The target was a bacterial polymerase beta nucleotidyltransferase domain-containing protein.

Target sequence: MNFGLTDMQLDEIIKIISQFDEIESALFFGSRAMNNHKEASDVDIALKGHRVSIDISNKVHSLLEETNLPFFFDVLNYNTLNNEELKYQIDRQGIQFYTNHN

Starting nanobody, numbered sequentially along the chain: QVQLQESGGGLVQSGGSLRLSCAASRNISSFVSMGWYRQAPGNQRELVASIIDDGLTLYVDSVKGRFTISRDIAENTVYLQMNSLNPEDTAVYYCKGITMVGRILNHYWGKGTQVTVSS

Predicted structure:
Amino acid sequence: MNFGLTDMQLDEIIKIISQFDEIESALFFGSRAMNNHKEASDVDIALKGHRVSIDISNKVHSLLEETNLPFFFDVLNYNTLNNEELKYQIDRQGIQFYTNHN
Amino acid sequence: QVQLQESGGGLVQSGGSLRLSCAASRNISSFVSMGWYRQAPGNQRELVASIIDDGLTLYVDSVKGRFTISRDIAENTVYLQMNSLNPEDTAVYYCKGITMVGRILNHYWGKGTQVTVSS
Repeated sequence: MNFGLTDMQLDEIIKIISQFDEIESALFFGSRAMNNHKEASDVDIALKGHRVSIDISNKVHSLLEETNLPFFFDVLNYNTLNNEELKYQIDRQGIQFYTNHN
Repeated sequence: QVQLQESGGGLVQSGGSLRLSCAASRNISSFVSMGWYRQAPGNQRELVASIIDDGLTLYVDSVKGRFTISRDIAENTVYLQMNSLNPEDTAVYYCKGITMVGRILNHYWGKGTQVTVSS
């Protein structure tokens, strides 16, 4: 399992993120990136891309919550992040799981 | 090889309707998603609507309630029904398909069809 997710669960997340050409890469952060998550822990996702807007991150979040995946999701836009501690965590401990090859 | 062919574009008055079609050269059930993007002059291409293979649909806010994406597996075609059109919908509309094999995503684009909405 990758990050406490089955391969099928990870594929579902990737399919949703890939709908948005603006997203250049996506990373897990928080407990799942540090491999200390609990089964029902949030799945924390950072989106990178110079064209990623709040509208895009909100749509990704809504789509993820509409799935049957048994998680709560936290989705944020790295480019507009104001929280220094979160930015540091993502920079140091974030693990990329998706990159846009187009 | 995968080919996507759009049709149904044209000139329409504000408030009018158009139906775009995207015919695929392979079985559309093999795509993990199919959808529509648009590009207006001077803008970047943006998502309009898509269908993900588990039945999940996505619409950009500016088209919600006016546009409907659908597919017909027997006709191997994806549709975009566009109602209540306004001049800001004027763009080239592109069909997009995505396949996924072993987490490798392959993106396929149509050539685009022009939609022009006159005031």

All structures and outcomes here were computed, so each verdict reflects a predicted interface and no measured affinity.

## Mutant 1: p.Ser50Asn

The binder's Ser50, in CDR2, hydrogen-bonded to target Gln19. Checked in silico, p.Ser50Asn looked like a downgrade, and the starting design remained the running best. The mutant could not be placed reliably on the target. Asparagine can also form hydrogen bonds, but its longer side chain may not have fitted the spacing.

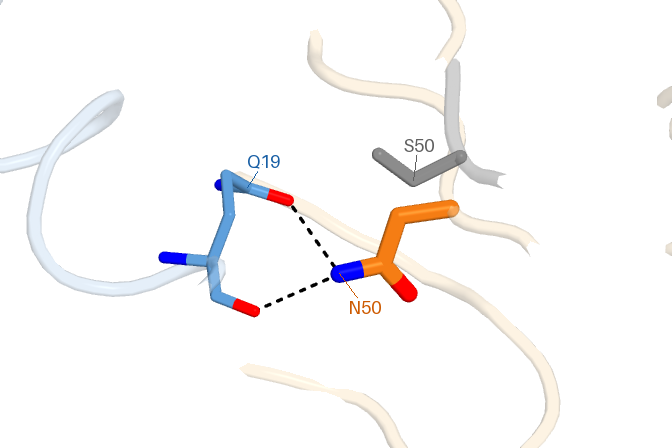
The p.Ser50Asn site beside target Gln19, with the old side chain gray, the new one orange and target residues blue. Only one of the repeated predictions is pictured each time, with dashes for its possible hydrogen bonds; only those that persist from model to model count as bonds in the text.

## Mutant 2: p.Leu58Gly

Leu58, in the binder's CDR2, packed against target Phe20, Lys59 and Leu63. The substitution p.Leu58Gly seemed to hurt predicted binding and was dropped. No dependable pose emerged. Glycine has no side chain, so it probably left this largely hydrophobic patch uncovered.

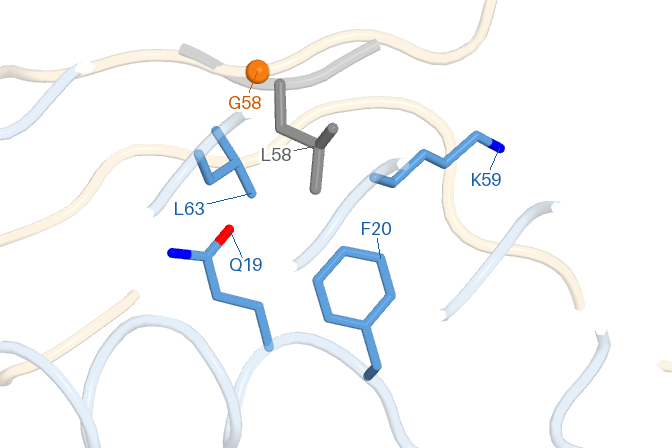
The p.Leu58Gly site with target Gln19, Phe20, Lys59 and Leu63.

## Mutant 3: p.Ser50Arg

With p.Ser50Arg, a long, charged side chain replaced the serine bonded to target Gln19. The mutant was predicted to underperform the running best. Its placement was uncertain, but like the asparagine result, this suggested little room at binder position 50.

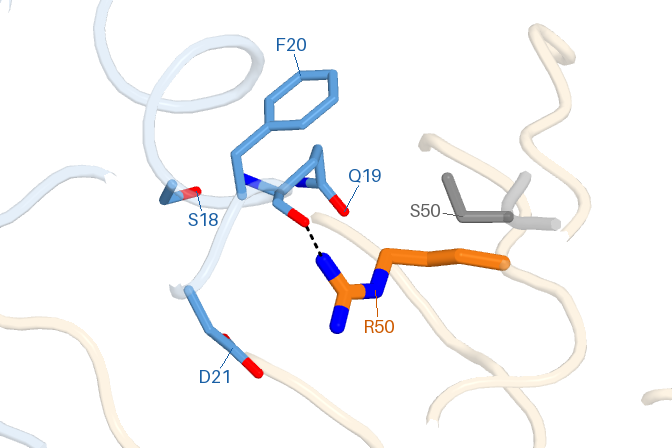
The p.Ser50Arg site with target Ser18, Gln19, Phe20 and Asp21.

## Mutant 4: p.Thr57Ile

The binder's Thr57, in CDR2, only grazed target Leu63. With p.Thr57Ile the predicted hold was tighter, and this mutant became the running best. Ile57 made no steady target contact, and neighboring binder Leu56 lost its packing against target Glu66, so the contacts did not explain the gain.

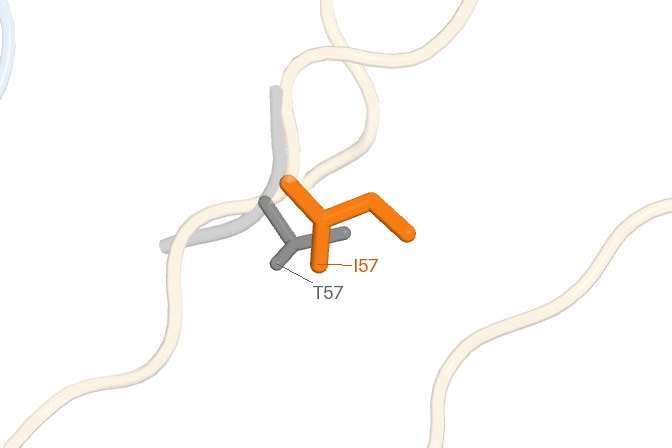
The p.Thr57Ile site, with no target residue near enough to draw.

## Mutant 5: p.Arg103Phe

Arg103, in the binder's CDR3, formed salt bridges with target Asp7 and Asp11, hydrogen-bonded to the Asp7 backbone and lay against Leu10. The computed verdict on p.Arg103Phe was strongly destabilizing for binding. No credible pose was found. A rigid aromatic ring offers no conventional hydrogen bonds and probably suited this acidic stretch of helix poorly.

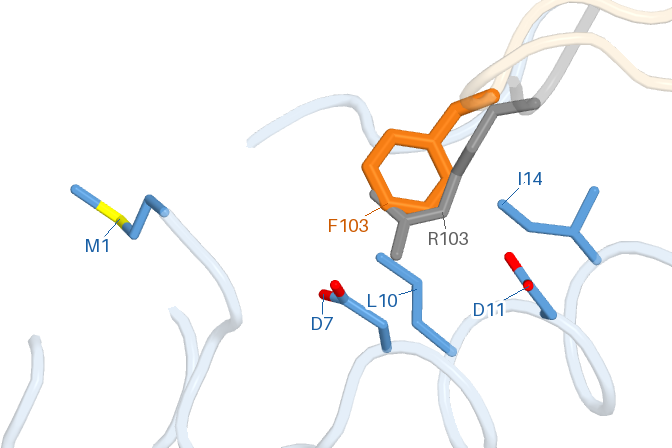
The p.Arg103Phe site with target Met1, Asp7, Leu10, Asp11 and Ile14.

## Mutant 6: p.Ser50Gly/p.Met100Val

This mutant removed the binder hydroxyl bonded to target Gln19 and shortened CDR3 Met100, which rested on target Asp11, Ile14 and Lys15. In silico, the pair looked like a large downgrade. The complex was too uncertain to interpret, and either the missing hydrogen bond or the reduced packing could have been responsible.

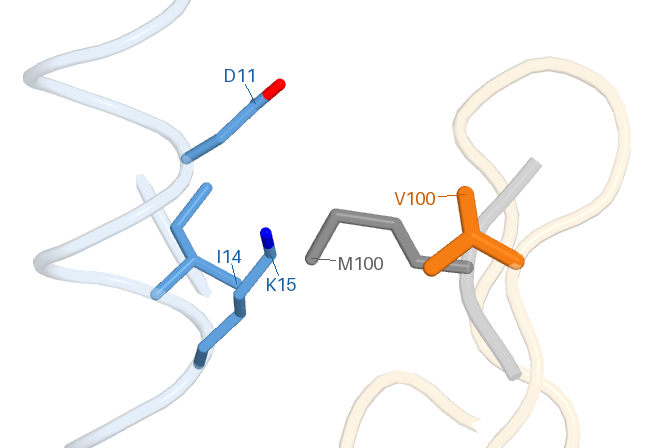
The p.Met100Val site, laid onto the earlier design's pose, with target Asp11, Ile14 and Lys15.

## Mutant 7: p.Leu58Asn

In the running best, binder Leu58 touched target Phe20 and Leu63. The substitution p.Leu58Asn was predicted to hurt binding, and it gave no trustworthy pose. Asparagine is close to leucine in size but polar, which suggested that this patch needed hydrophobic character as well as bulk.

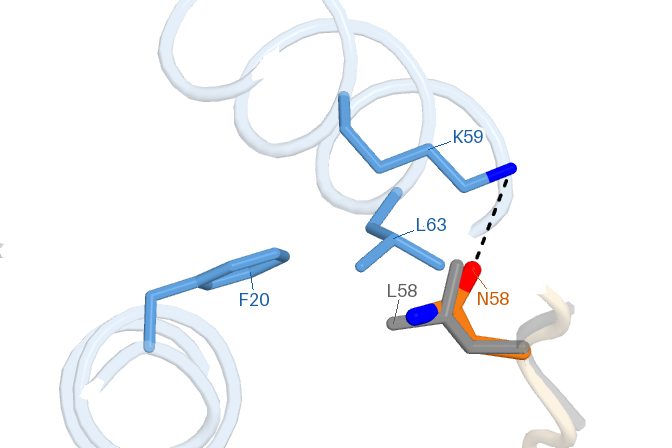
The p.Leu58Asn site with target Phe20, Lys59 and Leu63.

## Mutant 8: p.Ser50Tyr/p.Arg103Lys

These substitutions replaced binder Ser50, the partner of target Gln19, and binder Arg103, which contacted target Asp7, Leu10 and Asp11. The mutant was predicted to fall far below the running best. Its position on the target was unresolved. Tyrosine may have crowded position 50, while lysine kept arginine's charge without its hydrogen-bonding geometry, but the effects could not be separated.

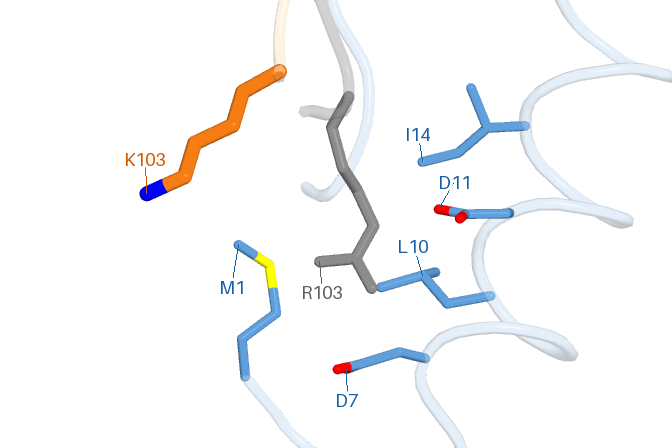
The p.Arg103Lys site, laid onto the earlier design's pose, with target Met1, Asp7, Leu10, Asp11 and Ile14.

## Mutant 9: p.Met100Val

Here p.Met100Val came alone, altering the binder side chain that lay across target Asp11, Ile14 and Lys15. The modelled hold was much looser, and no reliable pose remained. Short, branched valine probably could not follow the helix surface as flexible methionine did. This substitution was enough to account for mutant 6, leaving the effect of p.Ser50Gly unknown.

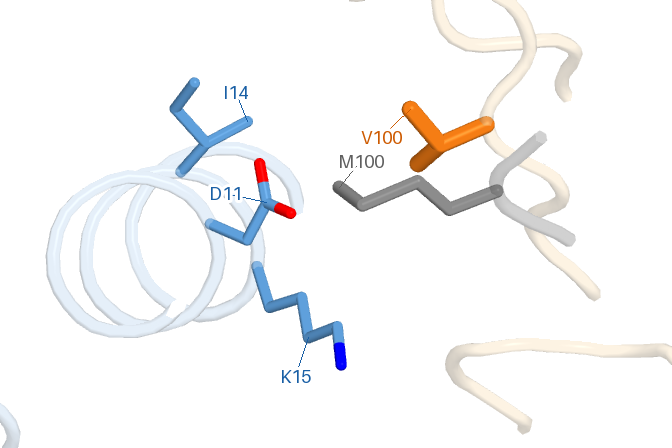
The p.Met100Val site with target Asp11, Ile14 and Lys15.

## Mutant 10: p.Leu56Gly

The binder's Leu56, in CDR2, packed against target Ile16 and Leu63. The substitution p.Leu56Gly was predicted to be strongly destabilizing for binding. The mutant had no well-defined placement. Glycine presumably left a hydrophobic gap between these helical residues and may also have made the loop more flexible.

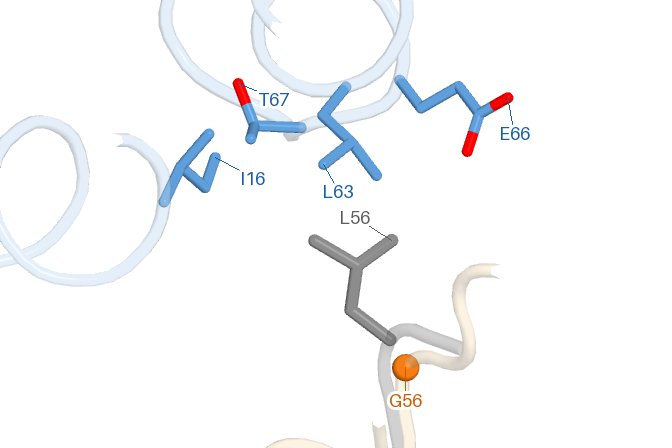
The p.Leu56Gly site, laid onto the earlier design's pose, with target Ile16, Leu63, Glu66 and Thr67.

## Mutant 11: p.Asp54Ser/p.Arg103Gln

Binder Asp54, in CDR2, had no steady target contact, although it had sat near the like-charged target Glu12 in the starting design. Binder Arg103 still paired with target Asp7 and Asp11 and touched Leu10. Checked in silico, p.Asp54Ser/p.Arg103Gln looked like a large upgrade and became the running best.

Ser54 hydrogen-bonded to target Glu12. Gln103 gave up the salt bridges but hydrogen-bonded to target Asp11 and packed against Leu10 and Ile14. Elsewhere, binder Tyr59 gained a backbone hydrogen bond to target Lys59, binder Leu58 traded target Phe20 for Gln19, and binder Asp53 came near Glu12. Removing a negative charge from this acidic neighborhood plausibly helped, but neither substitution could be credited alone.

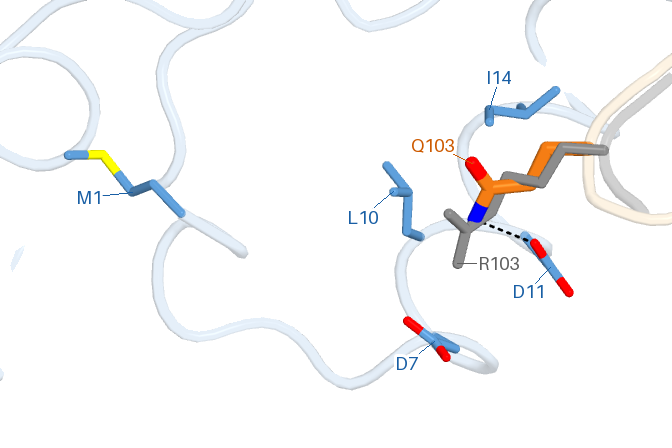
The p.Arg103Gln site with target Met1, Asp7, Leu10, Asp11 and Ile14.

## Mutant 12: p.Leu58Phe

Binder Leu58 now rested on target Gln19 and Leu63. The substitution p.Leu58Phe seemed not to matter for predicted binding and was not kept. The ring reached target Phe20, Lys59 and Leu63, and binder Leu47 picked up Gln19. However, binder Ile52 lost target Ile16 and Gln19, and the Tyr59 backbone bond disappeared. Gains and losses apparently cancelled.

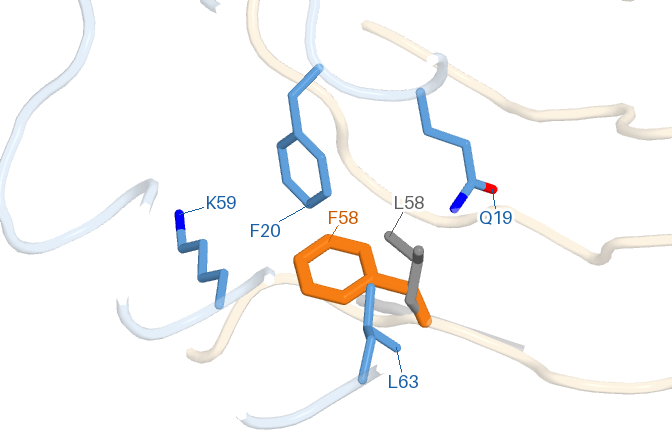
The p.Leu58Phe site with target Gln19, Phe20, Lys59 and Leu63.

## Mutant 13: p.Leu58Val

The substitution p.Leu58Val shortened the same binder leucine, which touched target Gln19 and Leu63. The mutant was predicted to outperform the running best and replaced it. Val58 contacted only Leu63, so added packing was not the explanation. Valine may have provided the hydrophobic cover that glycine and asparagine lacked, while fitting more easily than leucine or phenylalanine.

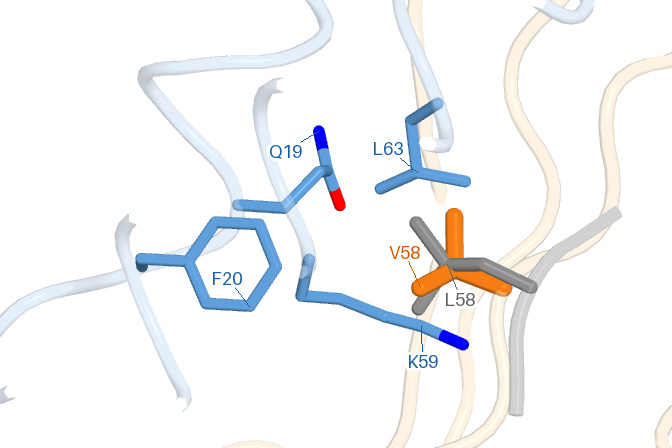
The p.Leu58Val site with target Gln19, Phe20, Lys59 and Leu63.

## Mutant 14: p.Ser33Asp

Ser33, in the binder's CDR1, hydrogen-bonded to target Gln19. With p.Ser33Asp the predicted hold was much looser. Asp33 bonded to target Ser18 and the Gln19 backbone, and binder Tyr37 gained contacts with target Asp21. Meanwhile, binder Ile52 lost target Ile16, and both Leu56 and Val58 lost target Leu63. The larger, charged residue appeared to shift the binder at the expense of hydrophobic packing.

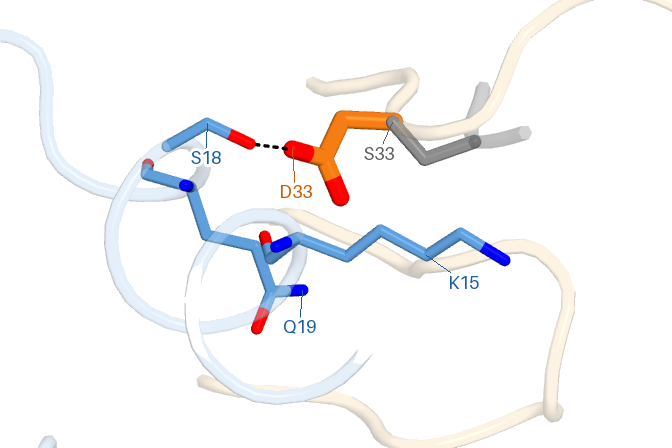
The p.Ser33Asp site with target Lys15, Ser18 and Gln19.

## Mutant 15: p.Ile104Asn

The binder's Ile104, in CDR3, made only glancing contact with target Asn102. The computed verdict on p.Ile104Asn was destabilizing for binding. Asn104 found no steady partner, and binder Lys64 came near the like-charged target Lys59. That distant change gave no clear explanation, though isoleucine may have supported the shape of CDR3.

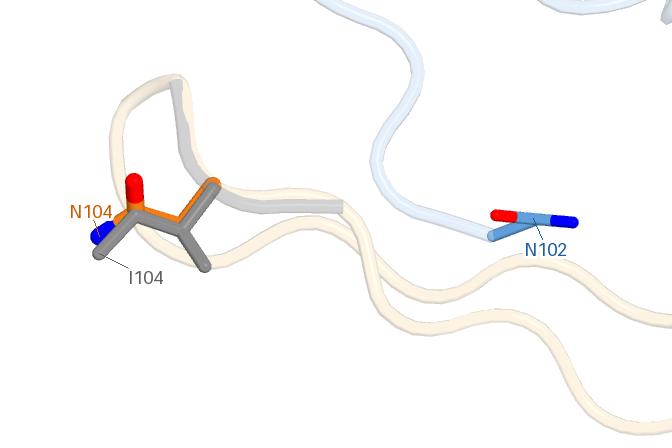
The p.Ile104Asn site with target Asn102.

## Mutant 16: p.Leu56Glu/p.Ile98Leu

Binder Leu56 packed against target Ile16, Leu63 and Glu66, while Ile98 in CDR3 brushed target Ser18 and Gln19. In silico, p.Leu56Glu/p.Ile98Leu looked like a large downgrade. The binder adopted a different pose, with Glu56 contacting target Ile54 and Thr80, and Leu98 against target Asp74. A carboxylate probably suited the original hydrophobic patch beside Glu66 poorly, although p.Ile98Leu may also have contributed.

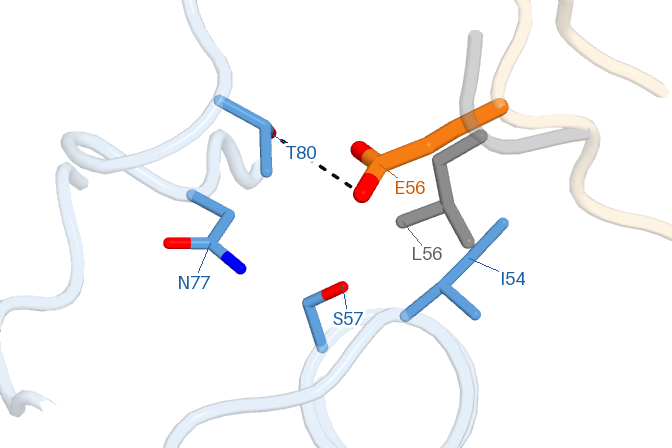
The p.Leu56Glu site, with the old binder laid onto the new pose, beside target Ile54, Ser57, Asn77 and Thr80.

## Mutant 17: p.Ser33Thr/p.Gly102Ser

Binder Ser33 hydrogen-bonded to target Gln19, whereas Gly102 in CDR3 had no steady target contact. Together, p.Ser33Thr/p.Gly102Ser seemed to hurt predicted binding. Thr33 packed against Gln19 without the hydrogen bond, and Ser102 gained no partner. Threonine's methyl group may have misdirected its hydroxyl, or losing glycine may have strained the loop.

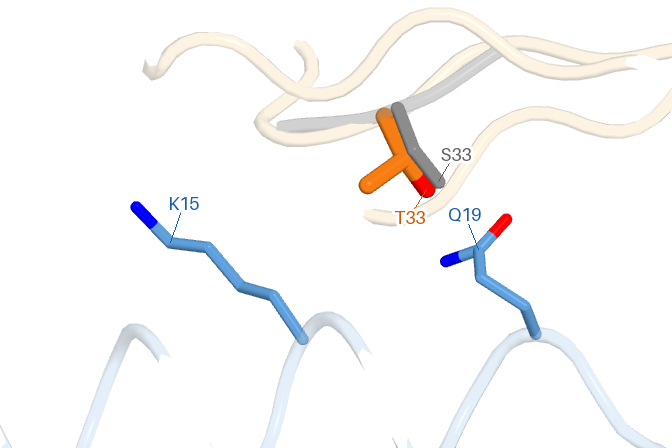
The p.Ser33Thr site with target Lys15 and Gln19.

## Mutant 18: p.Ser29Val/p.Gln103Arg

Binder Ser29, in CDR1, had no lasting target contact, and binder Gln103 touched target Leu10, Asp11 and Ile14. The p.Ser29Val/p.Gln103Arg mutant was predicted to perform like the running best and was not adopted. Val29 made no steady contact, while Arg103 regained the salt bridges to target Asp7 and Asp11 but lost Ile14. Unless p.Ser29Val masked a difference, arginine and glutamine served about equally, hinting that p.Asp54Ser mattered in mutant 11.

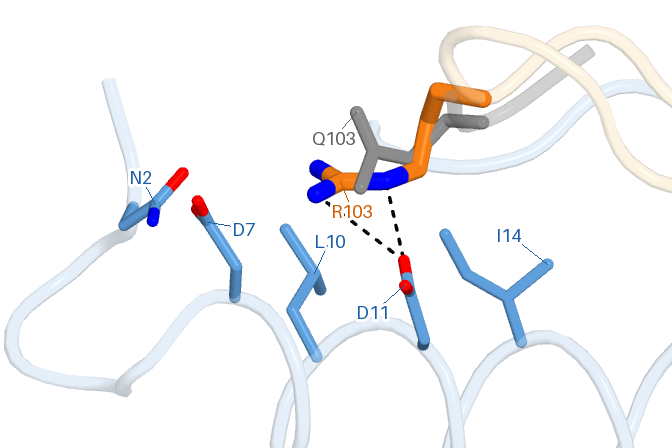
The p.Gln103Arg site with target Asn2, Asp7, Leu10, Asp11 and Ile14.

## The final design and the target's preferences

The overall best was mutant 13, which carried p.Asp54Ser/p.Thr57Ile/p.Leu58Val/p.Arg103Gln. Its interface was modelled with confidence, and its predicted binding was far better than that of the starting design.

Final sequence: QVQLQESGGGLVQSGGSLRLSCAASRNISSFVSMGWYRQAPGNQRELVASIIDSGLIVYVDSVKGRFTISRDIAENTVYLQMNSLNPEDTAVYYCKGITMVGQILNHYWGKGTQVTVSS

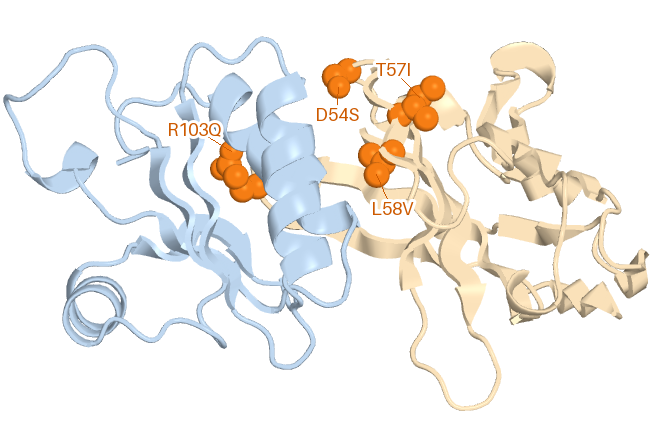
The final complex, with the target pale blue, the binder pale orange and side chains differing from the start as orange spheres.

The predictions favored small serines at binder positions 33 and 50, both hydrogen-bonded to target Gln19. They favored hydrophobic CDR2 side chains over target Ile16 and Leu63, with leucine at 56 and compact valine at 58, plus isoleucine at 57 for reasons the contacts did not show. In CDR3, they favored long, flexible methionine at 100 along the target helix, glutamine or arginine at 103 to bond with target Asp11, and isoleucine over asparagine at 104. A neutral residue at 54, near target Glu12, was probably helpful. Salt bridges from binder Asp53, Asp61 and Lys96 to target Lys15, Lys59 and Asp21, respectively, persisted but were never tested.

The predictions disfavored larger side chains at binder positions 33 and 50, glycine at 56 or 58, asparagine at 58, valine at 100, phenylalanine at 103 and, less certainly, a negative charge at 56.